# Side-chain swaps at the interface between a 65-residue minibinder and a DUF3126 domain-containing protein

## Sequences and site

The target is a DUF3126 domain-containing protein from Alphaproteobacteria; the sequence shown may be one domain of it.

Target sequence: MTPTDIARVQTYLRRLLGSDRVRIVPPARKGLSVEVAVDDEVIGTIHQDNDEGEISYSVHLTILEEDLPPPPRDTAKRPR

Starting binder sequence: SRRRRMRRQIFQELRSLRDRAERGTRNPKRLKAMARSAARMFRYYFPDDEDYREVIELLRAIFRQ

This is the structural model for those sequences.
Amino acid sequence: MTPTDIARVQTYLRRLLGSDRVRIVPPARKGLSVEVAVDDEVIGTIHQDNDEGEISYSVHLTILEEDLPPPPRDTAKRPR
Amino acid sequence: SRRRRMRRQIFQELRSLRDRAERGTRNPKRLKAMARSAARMFRYYFPDDEDYREVIELLRAIFRQ
Repeated sequence: MTPTDIARVQTYLRRLLGSDRVRIVPPARKGLSVEVAVDDEVIGTIHQDNDEGEISYSVHLTILEEDLPPPPRDTAKRPR
Repeated sequence: SRRRRMRRQIFQELRSLRDRAERGTRNPKRLKAMARSAARMFRYYFPDDEDYREVIELLRAIFRQ
């Protein structure tokens, strides 16, 4: 991904997700991935794919179970 | 090729996660989960690849932090 690609993806994702806290981080050196960060925490990576001239971007995000809200209480046993 | 590109991307991700783990992160559990996911993908798509040893070494470095 070029610096121009990174800037364009960042603008798109900030608009799509509604948050200026999203930053697309260039690799620190050759051979590293482009990263997706929120509030200086890396939450994923992004890669450019080219399938017969069709360019796309794939994002890998990871969510921890401990960060999820508790499950809804409607899974509890119903009263008789 | 698509396979060779995917293989390279997995190694790039693991190396980035190692660098982040070594410099410190606000969420080491997430970095470790990302690393496990990338390693699982490598084993799924490249099951007999001899460089899986390097994948394991990267995981060990990430998990040591």

Structures and binding outcomes alike are computed, the latter from a model's estimate of the interface; nothing here is measured.

The target offers a mixed surface. Its strands carry Glu35, Glu41, Val42, Ile43, Gly44, Thr45, His47, Asn50 and Asp51, then His60 and Thr62. Loops add Arg29, Gly31, Leu32, Ser33 and Leu64, and a helix supplies Glu66 and Asp67. Acidic groups therefore sit close to small greasy patches.

In the starting model, the binder's first helix runs along this surface. Arg5 reaches Asn50 and Asp51, Gln9 meets His47 and Asp49, Gln12 and Glu13 lie by Ser33, and Asp19 and Arg20 pair with the target's Arg29 and Glu35. Asn27, in the binder's loop, meets Glu41. On the second helix, Lys29 pairs with Glu66, Arg30 lies between Glu41 and Asp67, and Met34 covers Ile43, Gly44 and Thr62. Each trial below is compared with the best design so far.

## The Asn50 edge, the loop and the Arg30 site

Trial 1 makes two swaps, Arg5 to Lys and Asn27 to Gln. Here is the model's call for the pair: predicted binding is down, and the starting design stays in place. The old Arg5 forms a salt bridge with the target's Asp51 and hydrogen-bonds to the backbone of Asn50, while the old Asn27 hydrogen-bonds to Glu41 and rests against it. Neither new side chain is placed reliably. Lys keeps the positive charge and Gln keeps the amide, so the contacts do not explain the drop, nor which swap causes it.

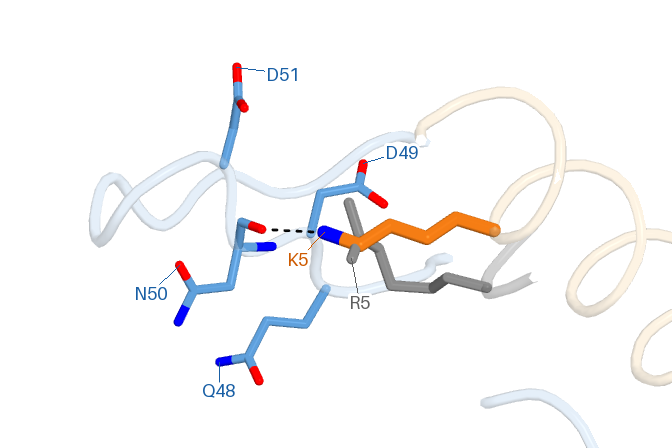
Arg5 to Lys on the binder, near target residues Gln48, Asp49, Asn50 and Asp51; the old side chain is gray, the new one orange and the target's residues blue. In every panel, a dashed line is a polar contact in that particular model; the description keeps to bonds found in a majority of the models.

Trial 2 swaps Asp19 to Leu and Arg30 to Phe. The predicted affinity of this variant, set against the best design so far, comes out behind, so the starting design is kept. Asp19 had a salt bridge with the target's Arg29. Arg30 had salt bridges with Glu41 and Asp67, a hydrogen bond to the backbone of Thr62, and packing on Ile43, Thr62 and Leu64. The model gives no dependable position for either replacement. Both swaps remove a charge that faced an opposite one, which may be the cost, though the two effects cannot be separated.

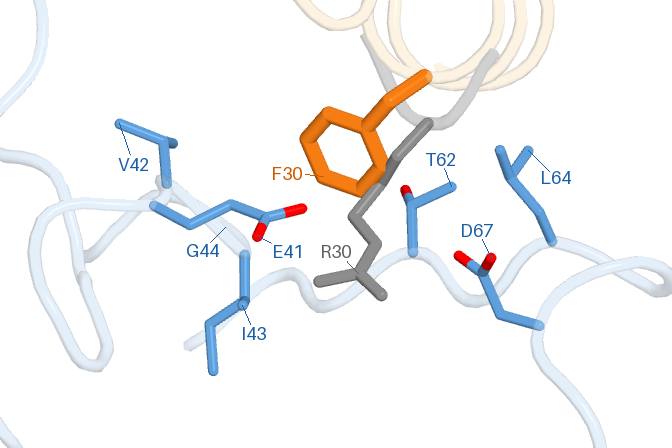
Arg30 to Phe on the binder, with target residues Glu41, Val42, Ile43, Gly44, Thr62, Leu64 and Asp67.

Trial 3 returns to the same two positions, with Asp19 to Pro and Arg30 to Tyr. Relative to the best design so far, this pair is predicted to bind worse, and it is not carried forward. The contacts at stake are those of the previous trial, and again the new side chains have no trustworthy placement. Tyr brings a polar hydroxyl that Phe lacks, but no positive charge for Glu41 and Asp67. Loss of the paired charges is thus a plausible shared reason, while Pro, which fits poorly inside a helix, may add its own penalty.

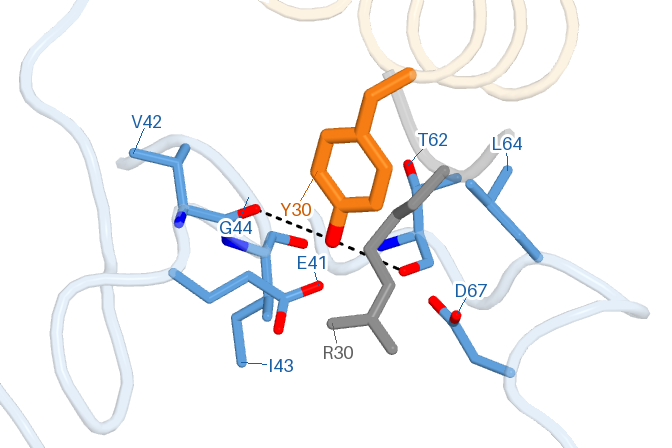
Arg30 to Tyr on the binder, with target residues Glu41, Val42, Ile43, Gly44, Thr62, Leu64 and Asp67.

## The second helix and the start of the first

Trial 4 is a single swap, Met41 to Lys, on the second helix. With it, the binder is predicted to bind the target more readily, and the variant becomes the best design so far. Neither the old Met41 nor the new Lys41 holds a steady contact with the target. The interface therefore does not explain the gain; the swap simply trades a greasy side chain for a charged one away from the modelled contacts.

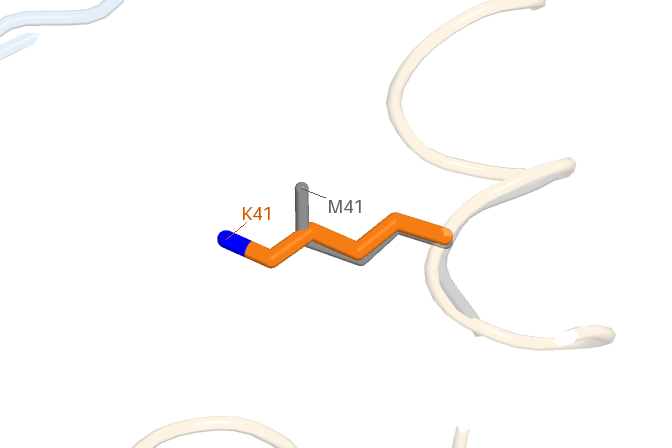
Met41 to Lys on the binder, with no target residue close enough to be drawn.

Trial 5 combines Arg5 to Lys with Met34 to Ser. The prediction is that the pair leaves the binder holding the target less tightly, so the Lys41 design remains the best. In that design Arg5 forms salt bridges with the target's Asp49 and Asp51 and bonds to the backbone of Asn50, and Met34 packs on Ile43, Gly44 and Thr62. Neither replacement is modelled with confidence. Ser is smaller and more polar than Met, so lost greasy cover over Ile43 may contribute, but the share owed to Lys5 is unknown.

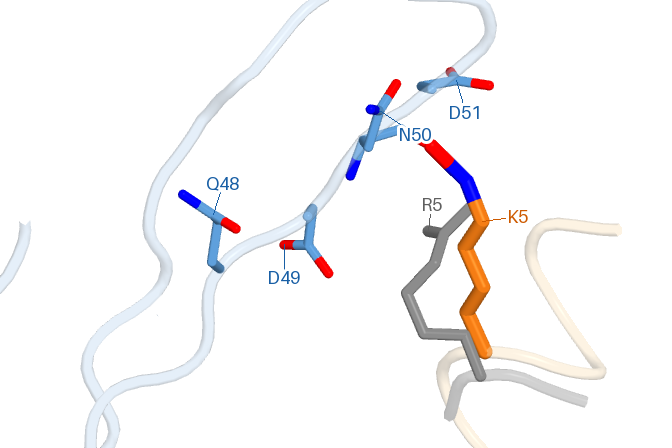
Arg5 to Lys on the binder, near target residues Gln48, Asp49, Asn50 and Asp51.

Trial 6 swaps Gln9 to Lys alone. The predicted call is that binding is down, and the best design so far is unchanged. Gln9 packs on the target's His47. Lys9 keeps that packing and adds a salt bridge with Asp49 and a hydrogen bond to the backbone of Gln48, while the binder's Ser16 and Asp19 gain packing on Ser33 and Leu32. On contacts alone this looks richer, so they do not account for the result.

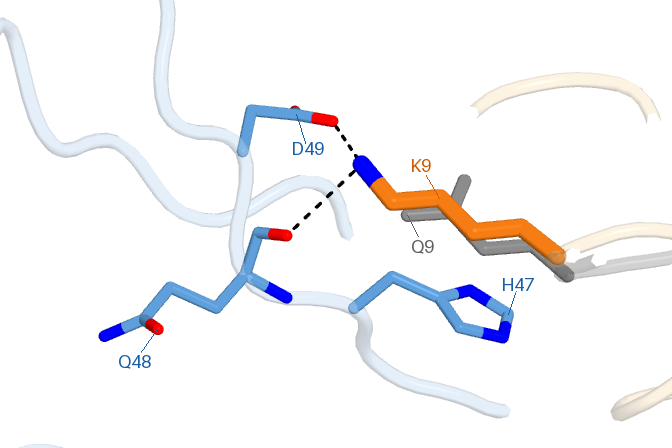
Gln9 to Lys on the binder, with target residues His47, Gln48 and Asp49.

Trial 7 swaps Lys29 to Glu and Met34 to Ala. The affinity predicted for this variant falls far behind, and the best design so far stands. Lys29 had a salt bridge with the target's Glu66, and Met34 had its packing on Ile43, Gly44 and Thr62. The poses of Glu29 and Ala34 are both uncertain. Glu29 would put a negative charge where a positive one faced Glu66, a likely source of repulsion, but the smaller Ala34 may also cost something.

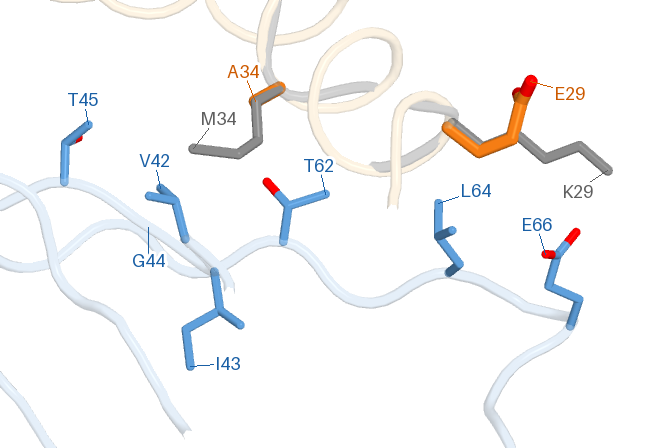
Lys29 to Glu and Met34 to Ala on the binder, laid onto the earlier design's pose, with target residues Val42, Ile43, Gly44, Thr45, Thr62, Leu64 and Glu66.

## The middle of the first helix

Trial 8 swaps Gln12 to Asp and Glu13 to Asp. Relative to the best design so far, the double variant is predicted to bind much better, and it takes over as the best. Residue 12 keeps its backbone hydrogen bond to the target's Ser33 and now packs on Leu32 and Ser33 as well as Gly31. Residue 13 also keeps its backbone bond to Ser33 and its packing on Thr45. Where the Glu13 side chain bonded only to Thr45, that of Asp13 bonds to Ser33, Thr45 and His47. The shorter acid may suit this polar cluster better, but the two swaps are not tested apart.

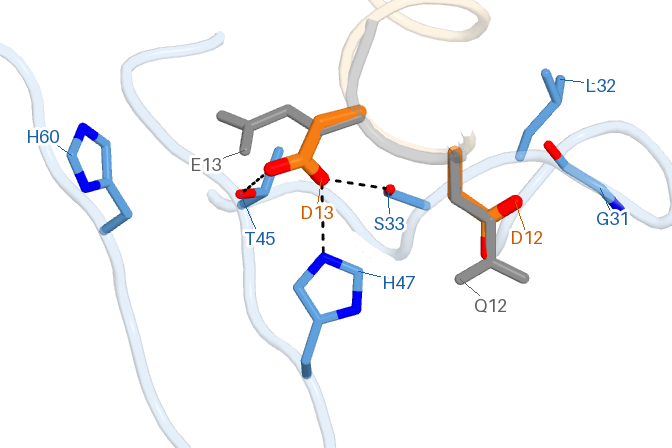
Gln12 to Asp and Glu13 to Asp on the binder, with target residues Gly31, Leu32, Ser33, Thr45, His47 and His60.

Trial 9 swaps Arg20 to Asn. The binder is now predicted to bind the target far less readily, and the double-Asp design is retained. Arg20 forms a salt bridge with the target's Glu35 and packs on Glu35 and Val42. Asn20 has only a hydrogen bond to Glu35. Elsewhere, Arg5 loses its packing on Asp49 and Ser37 its bond to His60. The likely reason is that Asn is short and uncharged, so it replaces neither the charge pairing nor the packing.

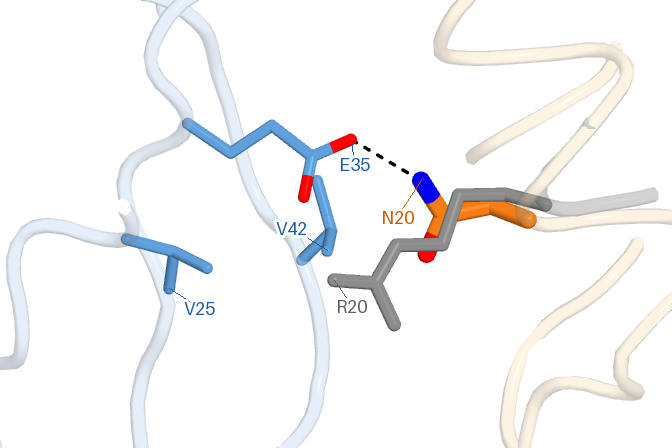
Arg20 to Asn on the binder, with target residues Val25, Glu35 and Val42.

Trial 10 swaps Asp13 to Lys and Ser37 to Leu. The prediction is that this pair leaves the binder holding the target much less tightly, and the best design so far does not change. Lys13 keeps the backbone bond to Ser33 and the packing on Thr45, but the side-chain bonds to Ser33, Thr45 and His47 disappear. Leu37 loses the hydrogen bond Ser37 made to His60. Contacts from Arg5 and Gln9 to Asp49, and from Met34 to Ile43, also go. Loss of the polar contacts made by Asp13 may weigh heavily, though Leu37 could share the blame.

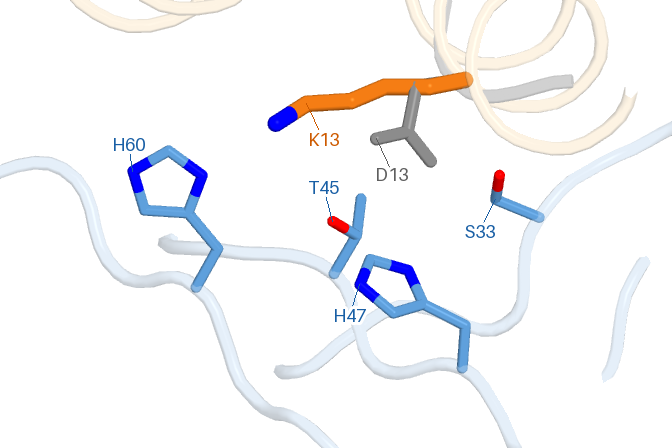
Asp13 to Lys on the binder, with target residues Ser33, Thr45, His47 and His60.

## The His47 to Asp51 stretch and positions paired with it

Trial 11 swaps Arg5 to Tyr. The call for this one is flat: predicted binding is about the same, and the best design so far is kept. Arg5 had a salt bridge with the target's Asp49, packing on it, and a hydrogen bond to the backbone of Asn50. Tyr5 instead packs on Gln48 and bonds to its backbone, while the binder's Gln9 loses its bond to Asp49. The new contacts of the large aromatic ring may offset the lost charge pairing.

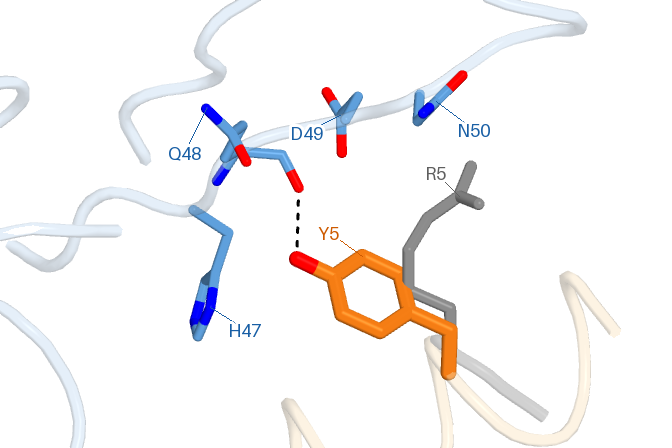
Arg5 to Tyr on the binder, with target residues His47, Gln48, Asp49 and Asn50.

Trial 12 swaps Gln9 to Asn and Leu31 to Ile. Set against the best design so far, the variant's predicted affinity comes out ahead, and it becomes the new best. Gln9 packs on the target's His47 and bonds to Asp49; the shorter Asn9 keeps the packing and bonds to His47 instead. Residue 31 has no steady target contact before or after. Some contacts are lost, namely Arg5 packing on Asp49 and Ser37 bonding to His60, and Arg23 now lies near the like-charged Arg29. The contacts do not clearly explain the gain, and neither swap can claim it alone.

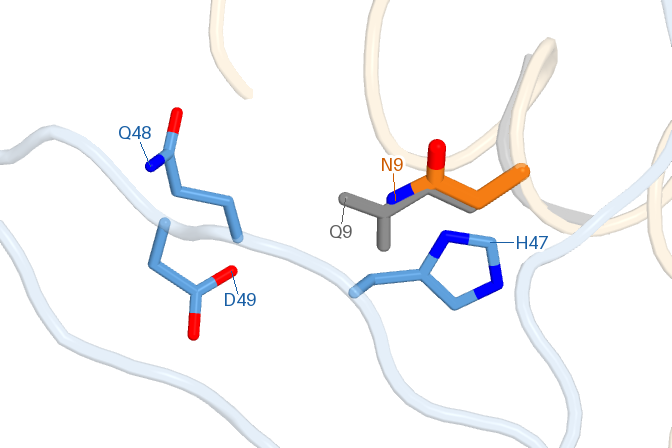
Gln9 to Asn on the binder, with target residues His47, Gln48 and Asp49.

Trial 13 swaps Arg5 to Glu and Arg20 to Lys. Relative to the best design so far, the pair is predicted to bind worse, and it is set aside. Arg5 loses its hydrogen bond to the backbone of Asn50, and Glu5 finds no steady partner. Lys20 keeps the salt bridge with the target's Glu35 and the packing on Val42, but not the packing on Glu35. A negative side chain at position 5, near acidic Asp49 and Asp51, is a plausible problem, yet Lys20 may matter too.

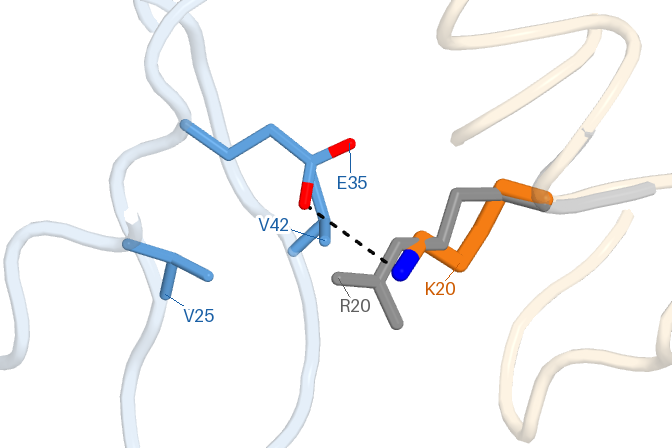
Arg20 to Lys on the binder, with target residues Val25, Glu35 and Val42.

Trial 14 swaps Arg2 to Tyr and Asn27 to Arg. The binder is predicted to bind the target about as before, so the best design so far stays. Tyr2 gives up the salt bridge Arg2 made with the target's Asp51, and Arg5 loses its bond to the backbone of Asn50. Arg27 still packs on Glu41 and gains salt bridges with Glu41, Glu66 and Asp67. Charge pairing gained at one end may cancel what is lost at the other.

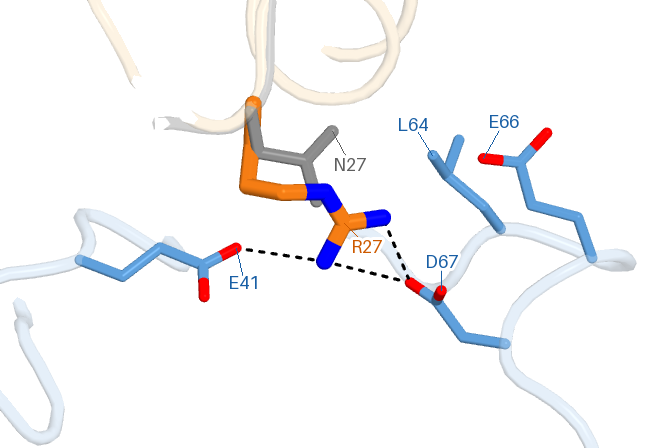
Asn27 to Arg on the binder, with target residues Glu41, Leu64, Glu66 and Asp67.

## The Ser33 edge and Met34

Trial 15 swaps Arg15 to Leu. The prediction is that it leaves the binder holding the target less tightly, and the best design so far remains. Both Arg15 and Leu15 make only marginal contact with the target's Gly31 and Leu32. The visible change is next door, where Asp12 no longer packs on those two residues. That may be part of the loss, but the contacts do not show why the swap causes it.

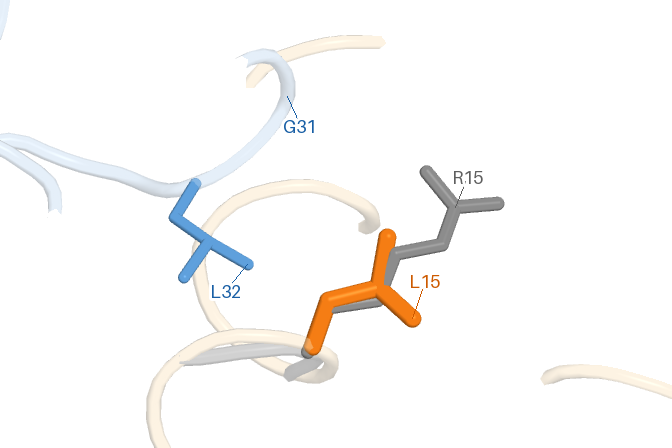
Arg15 to Leu on the binder, with target residues Gly31 and Leu32.

Trial 16 swaps Ser16 to Thr and Met34 to Ser. The prediction for the pair is that binding is down, and it is not carried forward. Thr16 keeps the hydrogen bond to the backbone of the target's Ser33 and adds packing on Glu35. Ser34 gains a bond to Thr62 but gives up Met34's packing on Ile43, Gly44 and Thr62. Asp12 and Arg20 also lose some packing. The smaller, polar Ser34 probably covers the greasy patch less well, although Thr16 is not cleared.

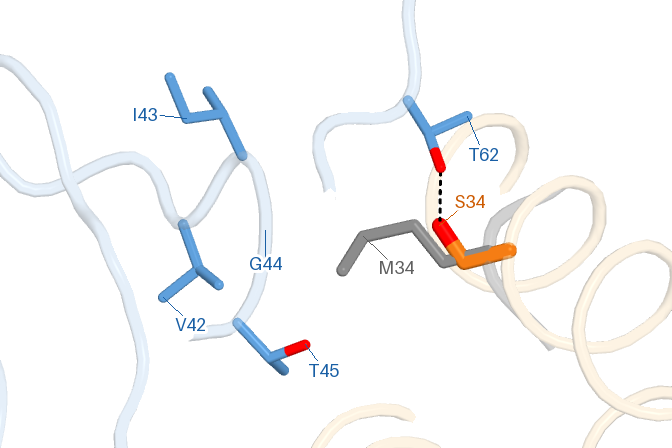
Met34 to Ser on the binder, with target residues Val42, Ile43, Gly44, Thr45 and Thr62.

Trial 17 swaps Ser16 to Ile. The predicted affinity of this variant comes out far behind that of the best design so far, which is retained. Ser16 bonds to the backbone of the target's Ser33. Ile16 packs on Ser33 and Glu35 but cannot make that bond, having no polar group in its side chain. Asn9 also loses its bond to His47, and Asp12 its packing on Gly31 and Leu32. The missing hydrogen bond is a likely part of the large drop.

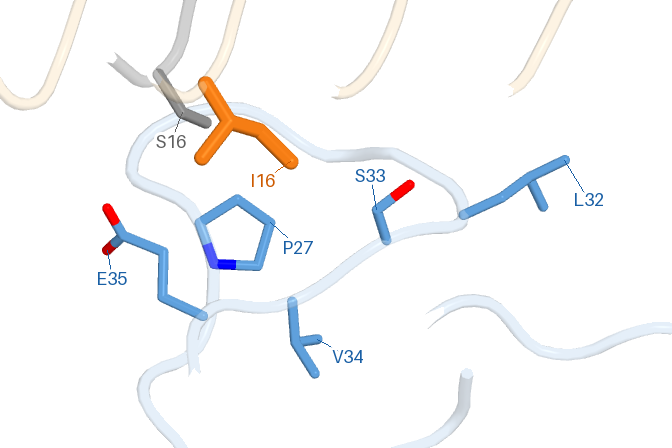
Ser16 to Ile on the binder, with target residues Pro27, Leu32, Ser33, Val34 and Glu35.

## The final design

The overall best is the design from trial 12, carrying Met41 to Lys, Gln12 to Asp, Glu13 to Asp, Gln9 to Asn and Leu31 to Ile. It is predicted to bind far better than the starting design, through an interface modelled with confidence.

Final binder sequence: SRRRRMRRNIFDDLRSLRDRAERGTRNPKRIKAMARSAARKFRYYFPDDEDYREVIELLRAIFRQ

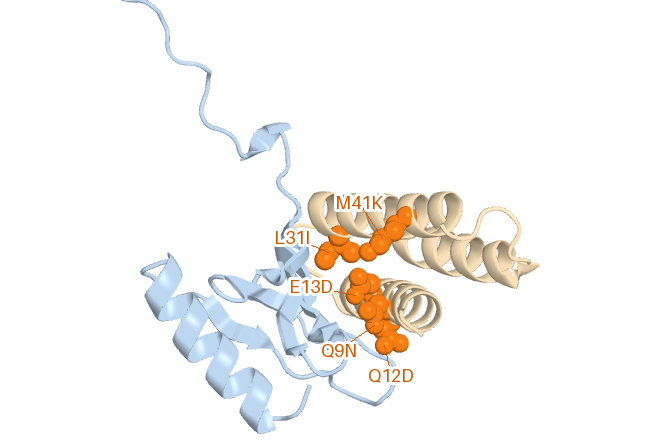
The whole final complex, with the target in pale blue, the binder in pale orange and the side chains that differ from the start as orange spheres.

## What this target wants from a binder

The predictions favor a first helix that is polar and precisely sized where it meets Ser33, Thr45 and His47. Asp at binder positions 12 and 13 goes with the large predicted gain, though only as a pair, and Lys at 13 goes with a large predicted loss, in company with Leu37. Position 16 favors a small side chain that can hydrogen-bond to the backbone of Ser33; greasy Ile is strongly disfavored there. At position 9, Asn is part of a favorable pair, whereas Lys alone is unfavorable despite its extra contacts.

Charge should oppose charge. Arg at position 20 suits Glu35 and Val42: Asn is predicted to be much worse, and Lys falls short in a paired trial. Arg30 between Glu41 and Asp67, Asp19 beside Arg29, and Lys29 facing Glu66 all look worth keeping, but each was changed only alongside another residue. Position 5 is more forgiving, since Tyr matches Arg in the predictions, while Lys and Glu appear only in weaker pairs.

Met34 appears to be the greasy anchor over Ile43, Gly44 and Thr62; every variant with Ser or Ala there is predicted to be weaker, always with a second swap present. The things to avoid are acids facing Glu66, greasy side chains at the Ser33 edge, and the assumption that more contacts mean tighter binding. Lys41 shows the reverse case, a predicted gain with no steady target contact at all.